A minibinder at the surface of a ferredoxin reductase

The starting design is a minibinder of 75 residues that rests its first helix, its first strand and a nearby loop against the target. That target is ferredoxin–NAD(P)(+) reductase (naphthalene dioxygenase/salicylate 5-hydroxylase ferredoxin-specific) from unclassified Planctomycetota, or possibly one domain of it. All structures here, and the effects of every sequence change, are inferred by computation rather than measured.

Target sequence: MPKITFEPTGMSYDVAAGTSYLEFCQDNEVPHDFGCTVGSCGTCRCVVAAAPGAVNEISDDERDTVEMATDFDGARLGCQLVIKGDVSIRPVD

Starting design: SKFMELIRLMKKLKKREKEKFEIRLEGHHFVIIGKEGEVFYVDENNSVEELRRLREKALSEEGKEIIDKIIKVLQ

Predicted complex (target, then binder):
Amino acid sequence: MPKITFEPTGMSYDVAAGTSYLEFCQDNEVPHDFGCTVGSCGTCRCVVAAAPGAVNEISDDERDTVEMATDFDGARLGCQLVIKGDVSIRPVD
Amino acid sequence: SKFMELIRLMKKLKKREKEKFEIRLEGHHFVIIGKEGEVFYVDENNSVEELRRLREKALSEEGKEIIDKIIKVLQ
């Protein structure tokens, strides 16, 4: 089973492949901050440490949005993440 | 969407004007900070009238051009 590690708390969770990270955070009360849920803001920006294929590919719209919200290379919007394998996630400024 | 059109405009401006302006997405709106001290907060809900008033507060021609481009996207 894919495992999500939320770095700020150090907690790890076993999830089904194809799990929406947003829904996972809501269901488990993970303290990841989400402003919107449709990728039209940068509030859920995070760094994802994972092997290739462990998350869905970034869309052009997500890339454009997250690049305006943070300078961290390879950042993602948590609200757009679909979990396919083991990941470690850290919200960023 | 108008928001995504603004995102694409702001990416282009951030790259082009990096010597004179800092542009960031904060929440749902853009913060545009000029080196001369002008600060604009804009989003896709601004009216053209509001943007024209911001244009009058610009301290540089580049600031005025930025506002004019935003107006073009939103009208």

Along the binder's first helix, Phe3 meets target Ser40, Met4 meets target Asp61, and Ile7 lies against Asp64, Thr65 and Met68 of a target helix. Binder Met10, Lys11 and Lys14 also gather around Met68, with Lys11 forming salt bridges to target Asp64 and Glu67, and Lys14 to target Asp71. On the binder's strand, Leu25 contacts target Cys41, Met68 and Ala69 and shares a backbone hydrogen bond with Met68. Binder His28, in the loop, hydrogen bonds to the backbone of target Ser40. Each step mutates the incumbent, the best binder so far.

The first step, Lys11→Arg/Ile23→Asp/Leu25→Phe, replaces the doubly bridging lysine, a strand isoleucine that grazes target Met68, and the leucine beside target Cys41, Met68 and Ala69. In terms of predicted binding, it makes the binder inferior to the incumbent. No reliable pose emerges. A carboxylate near methionine or a ring in the leucine's place could be unwelcome, but the three effects cannot be separated.

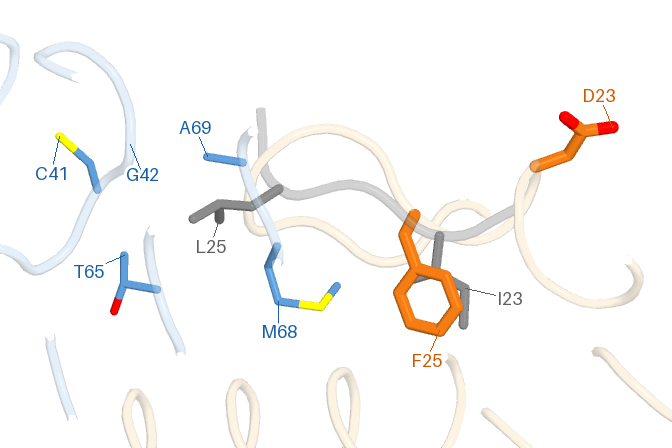
Leu25→Phe and Ile23→Asp laid onto the earlier pose near target Cys41, Met68 and Ala69, with old side chains gray, new ones orange and target residues blue. Throughout, dashed lines are the polar contacts of just the one model drawn; some don't hold up in repeat predictions, and the text doesn't count them.

Lys11→Tyr changes only the lysine, which lies against target Asp64 and Met68 and pairs with Asp64 and Glu67. Introducing it brings a decline in predicted binding. The variant's placement is uncertain, but a neutral ring cannot form salt bridges, which suggests that this acidic patch favors a positive partner.

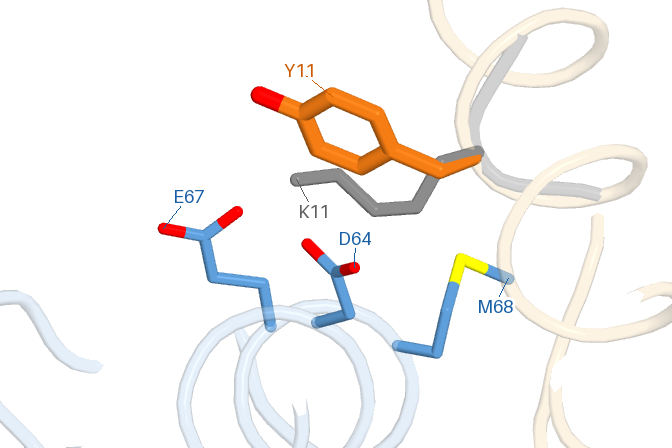
Lys11→Tyr laid onto the earlier pose beside target Asp64, Glu67 and Met68.

Glu5→Ala/Ile23→Met alters a helix glutamate with no lasting target contact and the isoleucine at the edge of target Met68. With this pair, the binder is predicted to hold the target more loosely. It settles into no dependable pose, and the sparse contacts of the old residues do not explain the loss.

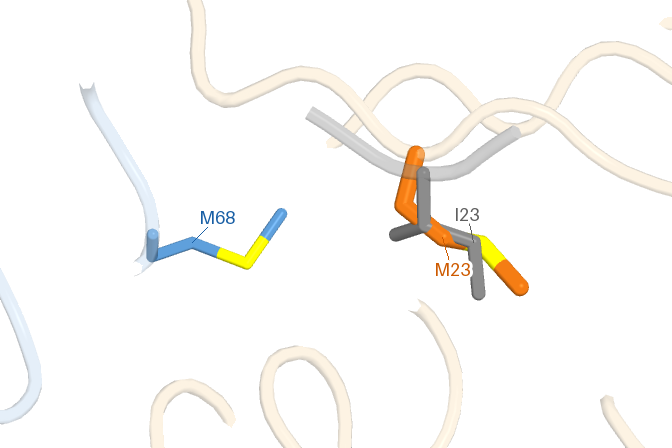
Ile23→Met beside target Met68.

Glu17→Phe/Lys20→Leu/Glu38→Asp changes residues in the first helix, the following loop and the third strand, none in steady contact with the target. The prediction gives reason to expect stronger binding, and the variant becomes the incumbent. The new residues make no steady contact either. They may stabilize the binder's own fold, although no single mutation can be credited.

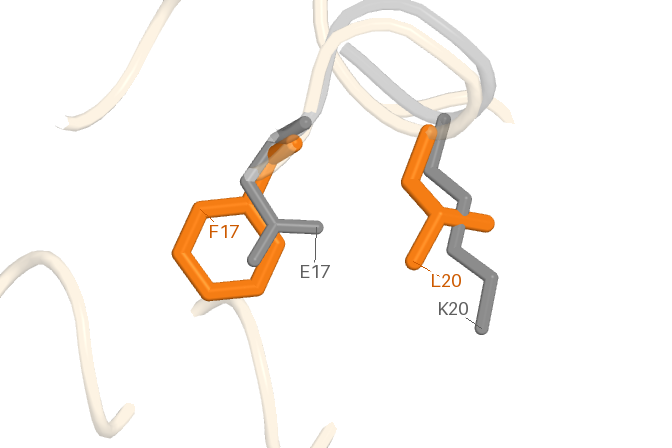
Glu17→Phe and Lys20→Leu, with no target residue near enough to draw.

Ile23→Arg/Leu25→Met returns to the strand, where the isoleucine brushes target Met68 and the leucine sits among target Cys41, Met68 and Ala69. The modelled complex is likely far looser than the incumbent's, and its geometry is unresolved. A charge and a more flexible side chain may both suit this largely nonpolar patch poorly.

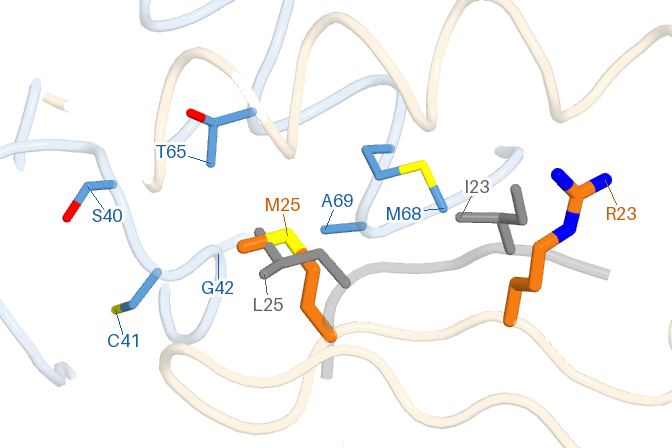
Ile23→Arg and Leu25→Met near target Cys41, Met68 and Ala69.

Ile7→His puts an imidazole where the isoleucine meets target Asp64, Thr65 and Met68. For binding the target, this is predicted to leave the binder far inferior to the incumbent. No trustworthy pose is found. A flat, polar ring presumably cannot fill the space between the helices as a branched aliphatic group does.

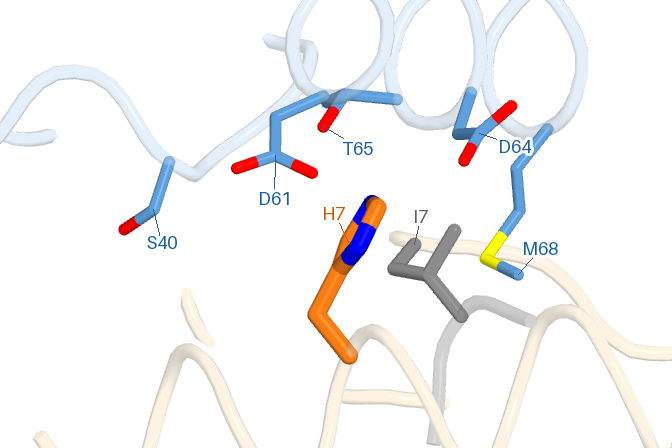
Ile7→His facing target Asp64, Thr65 and Met68.

Arg8→His/Arg24→Thr/His28→Leu removes two peripheral arginines, the first skimming target Asp61 and Asp64 and the second target Met68, along with the histidine, which now rests on target Cys41. Introducing the three yields a large decline in computed binding, with no clear bound arrangement. Loss of positive charge near an acidic surface is one plausible cause, and the altered loop is another.

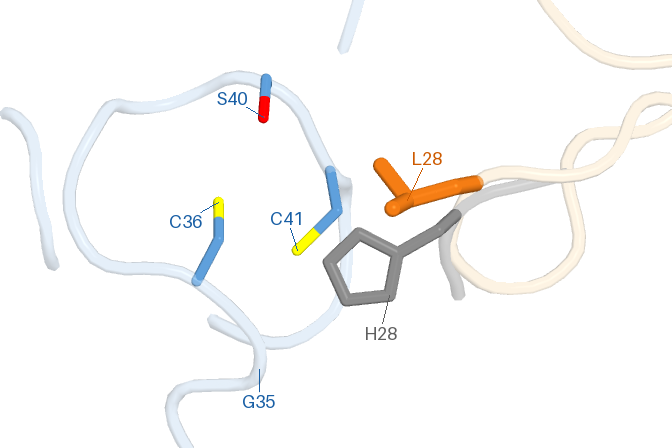
His28→Leu near target Cys36, Ser40 and Cys41.

Met4→Lys/His28→Phe replaces the binder residues lying on target Asp61 and Cys41, respectively. As for this binder, it is modelled as binding more loosely. Lys4 forms a salt bridge with Asp61 and Phe28 reaches both target Cys36 and Cys41, but binder Ile7 loses its contact with target Thr65. The new interactions may come at the expense of how the helix sits.

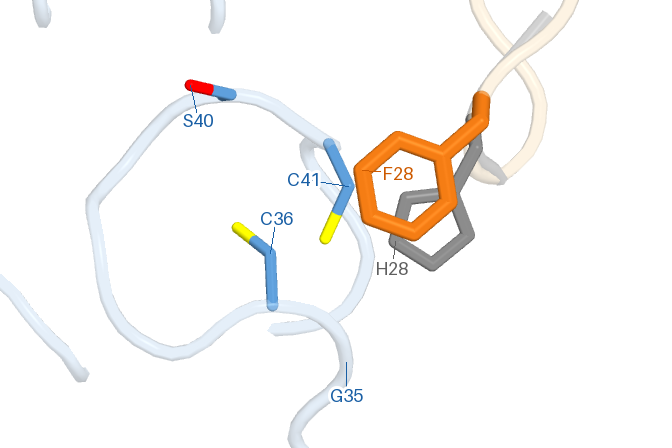
His28→Phe beside target Gly35, Cys36, Ser40 and Cys41.

Met4→Lys is next made alone, again replacing the methionine against target Asp61. Binding is expected to be weaker. The salt bridge forms once more, and binder Arg24 gains a hydrogen bond to the backbone of target Ala69. An exposed ion pair competes with water, so it may be worth less here than the methionine's packing.

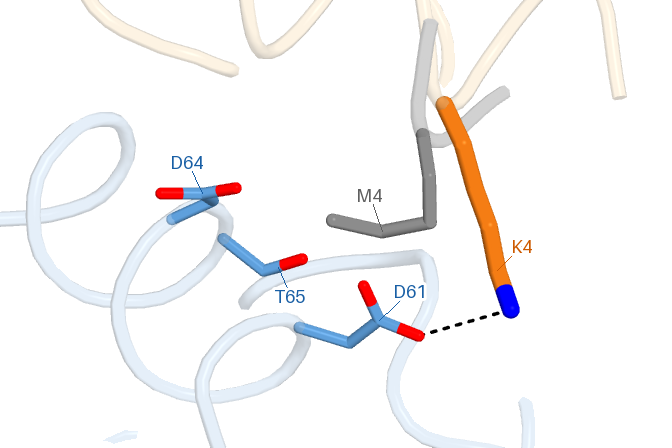
Met4→Lys near target Asp61, Asp64 and Thr65.

Met4→Lys/Ile7→Leu combines that mutation opposite target Asp61 with an isomer of the isoleucine on target Asp64, Thr65 and Met68. The resulting complex is predicted to be looser than the incumbent's and cannot be placed with confidence. Since the lysine is unfavorable by itself, the leucine's share is unknown.

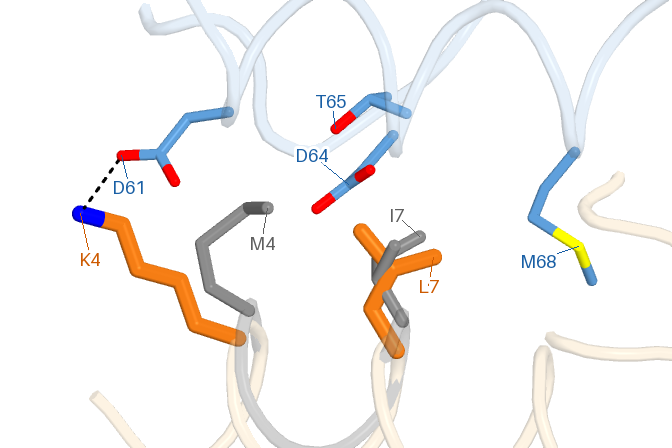
Met4→Lys and Ile7→Leu opposite target Asp61, Asp64, Thr65 and Met68.

Ile7→Phe enlarges the side chain that contacts target Asp64, Thr65 and Met68 while keeping it nonpolar. In terms of modelled binding, the variant is far inferior to the incumbent. It has no convincing pose. Hydrophobicity alone appears insufficient, and the ring may be too bulky for the gap.

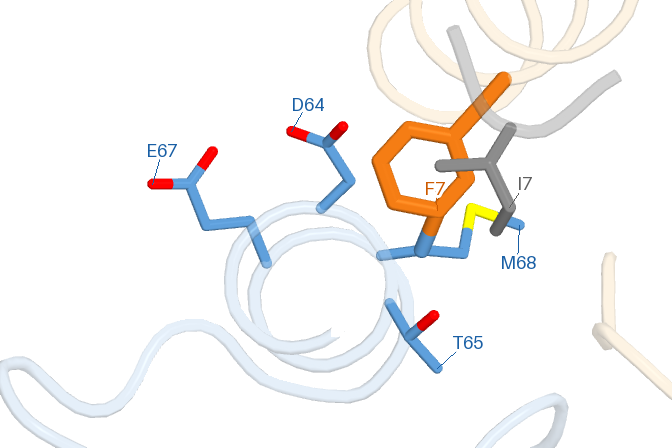
Ile7→Phe beside target Asp64, Thr65, Glu67 and Met68.

Ile7→Arg brings a positive charge to the same site, where the isoleucine's neighbors include the acidic target Asp64. Introducing it produces a steep fall in predicted binding, again without a reliable pose. As with histidine and phenylalanine, a mismatch of shape is the likely reason, and the nearby acid apparently does not compensate.

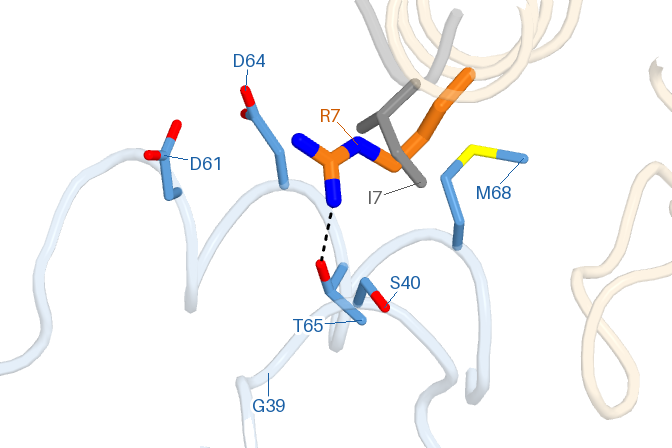
Ile7→Arg among target Ser40, Asp61, Asp64, Thr65 and Met68.

Phe3→Met exchanges a ring that lies on target Ser40 and Thr65 in the incumbent for a slimmer, flexible chain. This binder is predicted to grip the target more tightly and becomes the incumbent. Met3 keeps only the Ser40 contact, but binder Met4 and Ile7 now reach that serine too. Removing the ring may let the helix settle closer to the target loop.

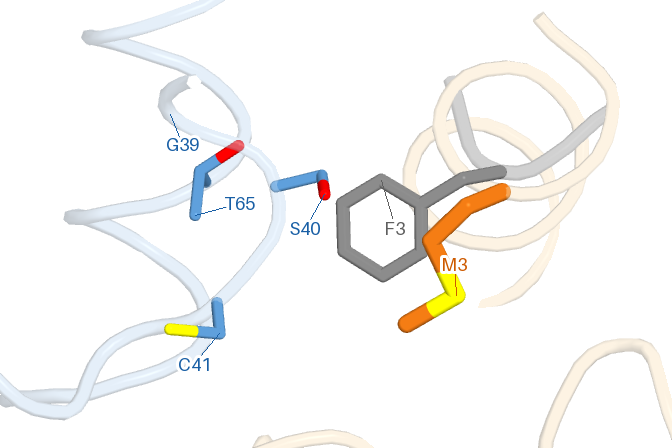
Phe3→Met near target Gly39, Ser40, Cys41 and Thr65.

Glu36→Asp shortens a loop residue that has no regular contact with the target. There is reason to expect binding that is neither stronger nor weaker, and the incumbent stays. The aspartate keeps the charge and likewise finds no target partner, which probably accounts for the indifference.

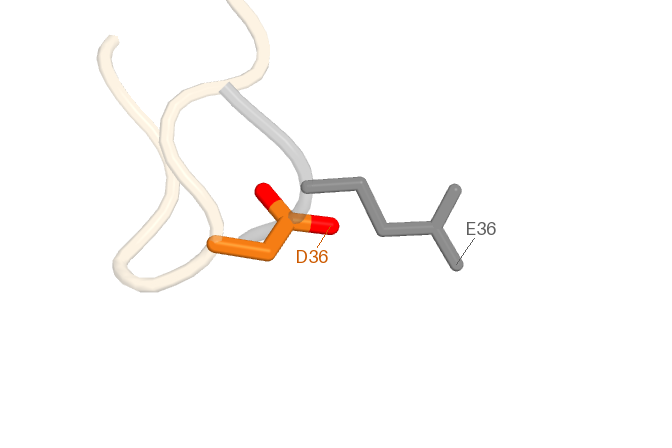
Glu36→Asp, with no target residue within drawing range.

Met10→Phe alters a helix residue that by now only grazes target Met68. The computed complex is likely no different in strength from the incumbent's, and the mutation is not kept. The ring touches Met68 just as lightly, suggesting a rim position with room to spare.

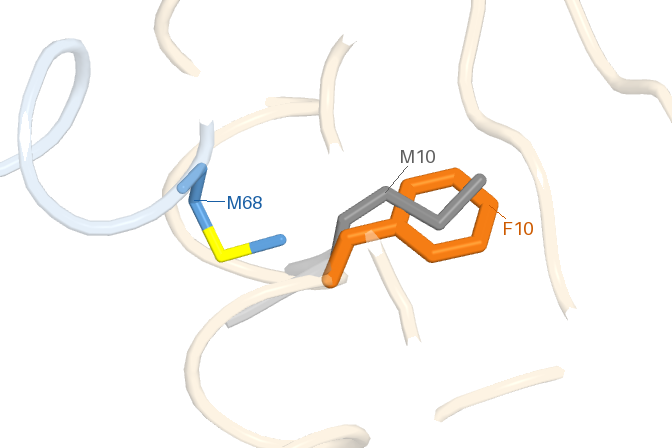
Met10→Phe beside target Met68.

Ile7→Leu/His28→Gly changes the isoleucine, now against target Ser40, Asp64 and Thr65, and the histidine, now against target Cys36 and Cys41. In predicted binding, the pair makes the binder far inferior to the incumbent. Leu7 contacts target Thr65 and Met68, and Gly28 makes a backbone hydrogen bond with Cys41. Binder Met10 closes on Met68, while binder Met4 leaves Ser40. The helix seems to give up part of its hold on the target loop, though the missing histidine side chain may matter as much.

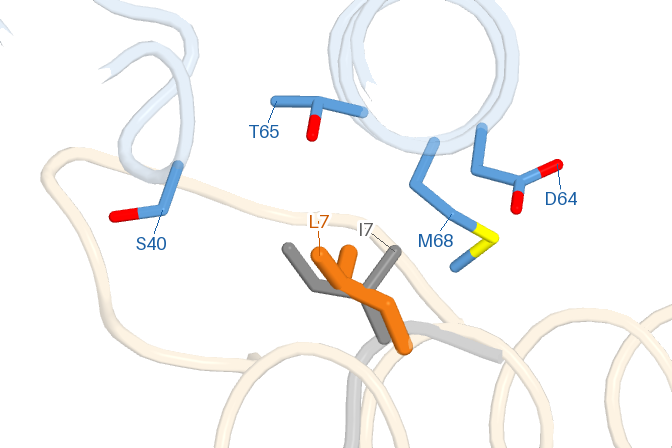
Ile7→Leu among target Ser40, Asp64, Thr65 and Met68.

Ile33→Arg/Lys72→Glu changes the second strand and the third helix at positions without steady target contact. Introducing the pair gives an improvement in predicted binding, and both are carried forward. Neither new residue engages the target consistently, so the contacts leave this gain unexplained.

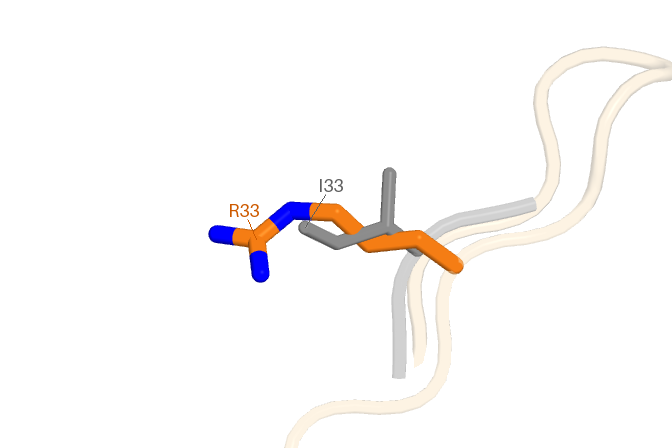
Ile33→Arg, with no target residue close enough to show.

This last variant is the best overall, carrying Phe3→Met/Glu17→Phe/Lys20→Leu/Ile33→Arg/Glu38→Asp/Lys72→Glu. It is predicted to bind far better than the starting design, with moderate confidence in the modelled interface.

Final design: SKMMELIRLMKKLKKRFKELFEIRLEGHHFVIRGKEGDVFYVDENNSVEELRRLREKALSEEGKEIIDKIIEVLQ

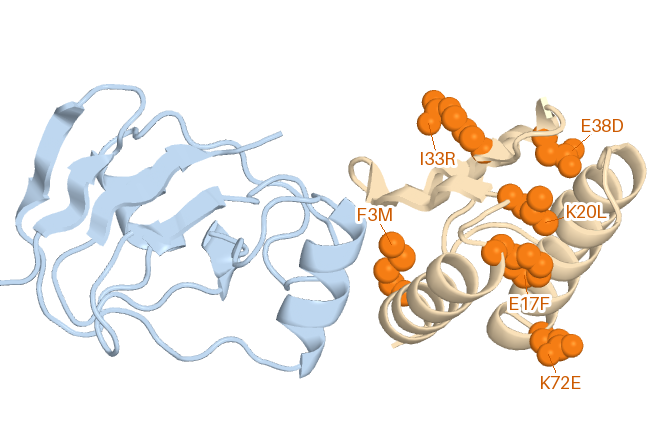
The final complex, with the target pale blue, the binder pale orange and side chains that differ from the start as orange spheres.

The predictions favor a binder helix that presents nonpolar, nonaromatic side chains to target Ser40 and the neighboring target helix. Binder position 7 appears especially demanding: isoleucine is strongly preferred to histidine, phenylalanine and arginine, while leucine is seen only in unfavorable pairs. Methionine is favored over phenylalanine at position 3, and over lysine at position 4 despite the salt bridge that lysine offers. In the final model, the charge pairing comes from binder Arg8, with target Asp61 and Asp64, and binder Lys11, with target Asp64 and Glu67. Tyrosine is a poorer choice at position 11.

The favored design also surrounds target Met68 with binder Lys11, Lys14, Ile23, Leu25 and Phe30. Binder Leu25 and Arg24 hydrogen bond to the target backbone at Met68 and Ala69, respectively, and binder His28 rests on target Cys41. Every variant altering binder position 23, 24, 25 or 28 fares worse, although always with several mutations at once, so the case for keeping each is tentative. Positions away from the interface are worth varying, since two combinations there improve predicted binding. At the interface, the predictions favor keeping aliphatic packing around target Ser40 and Met68 and basic side chains beside the target's acids, while avoiding rings at binder positions 3 and 7 and positive charge at 4 and 7.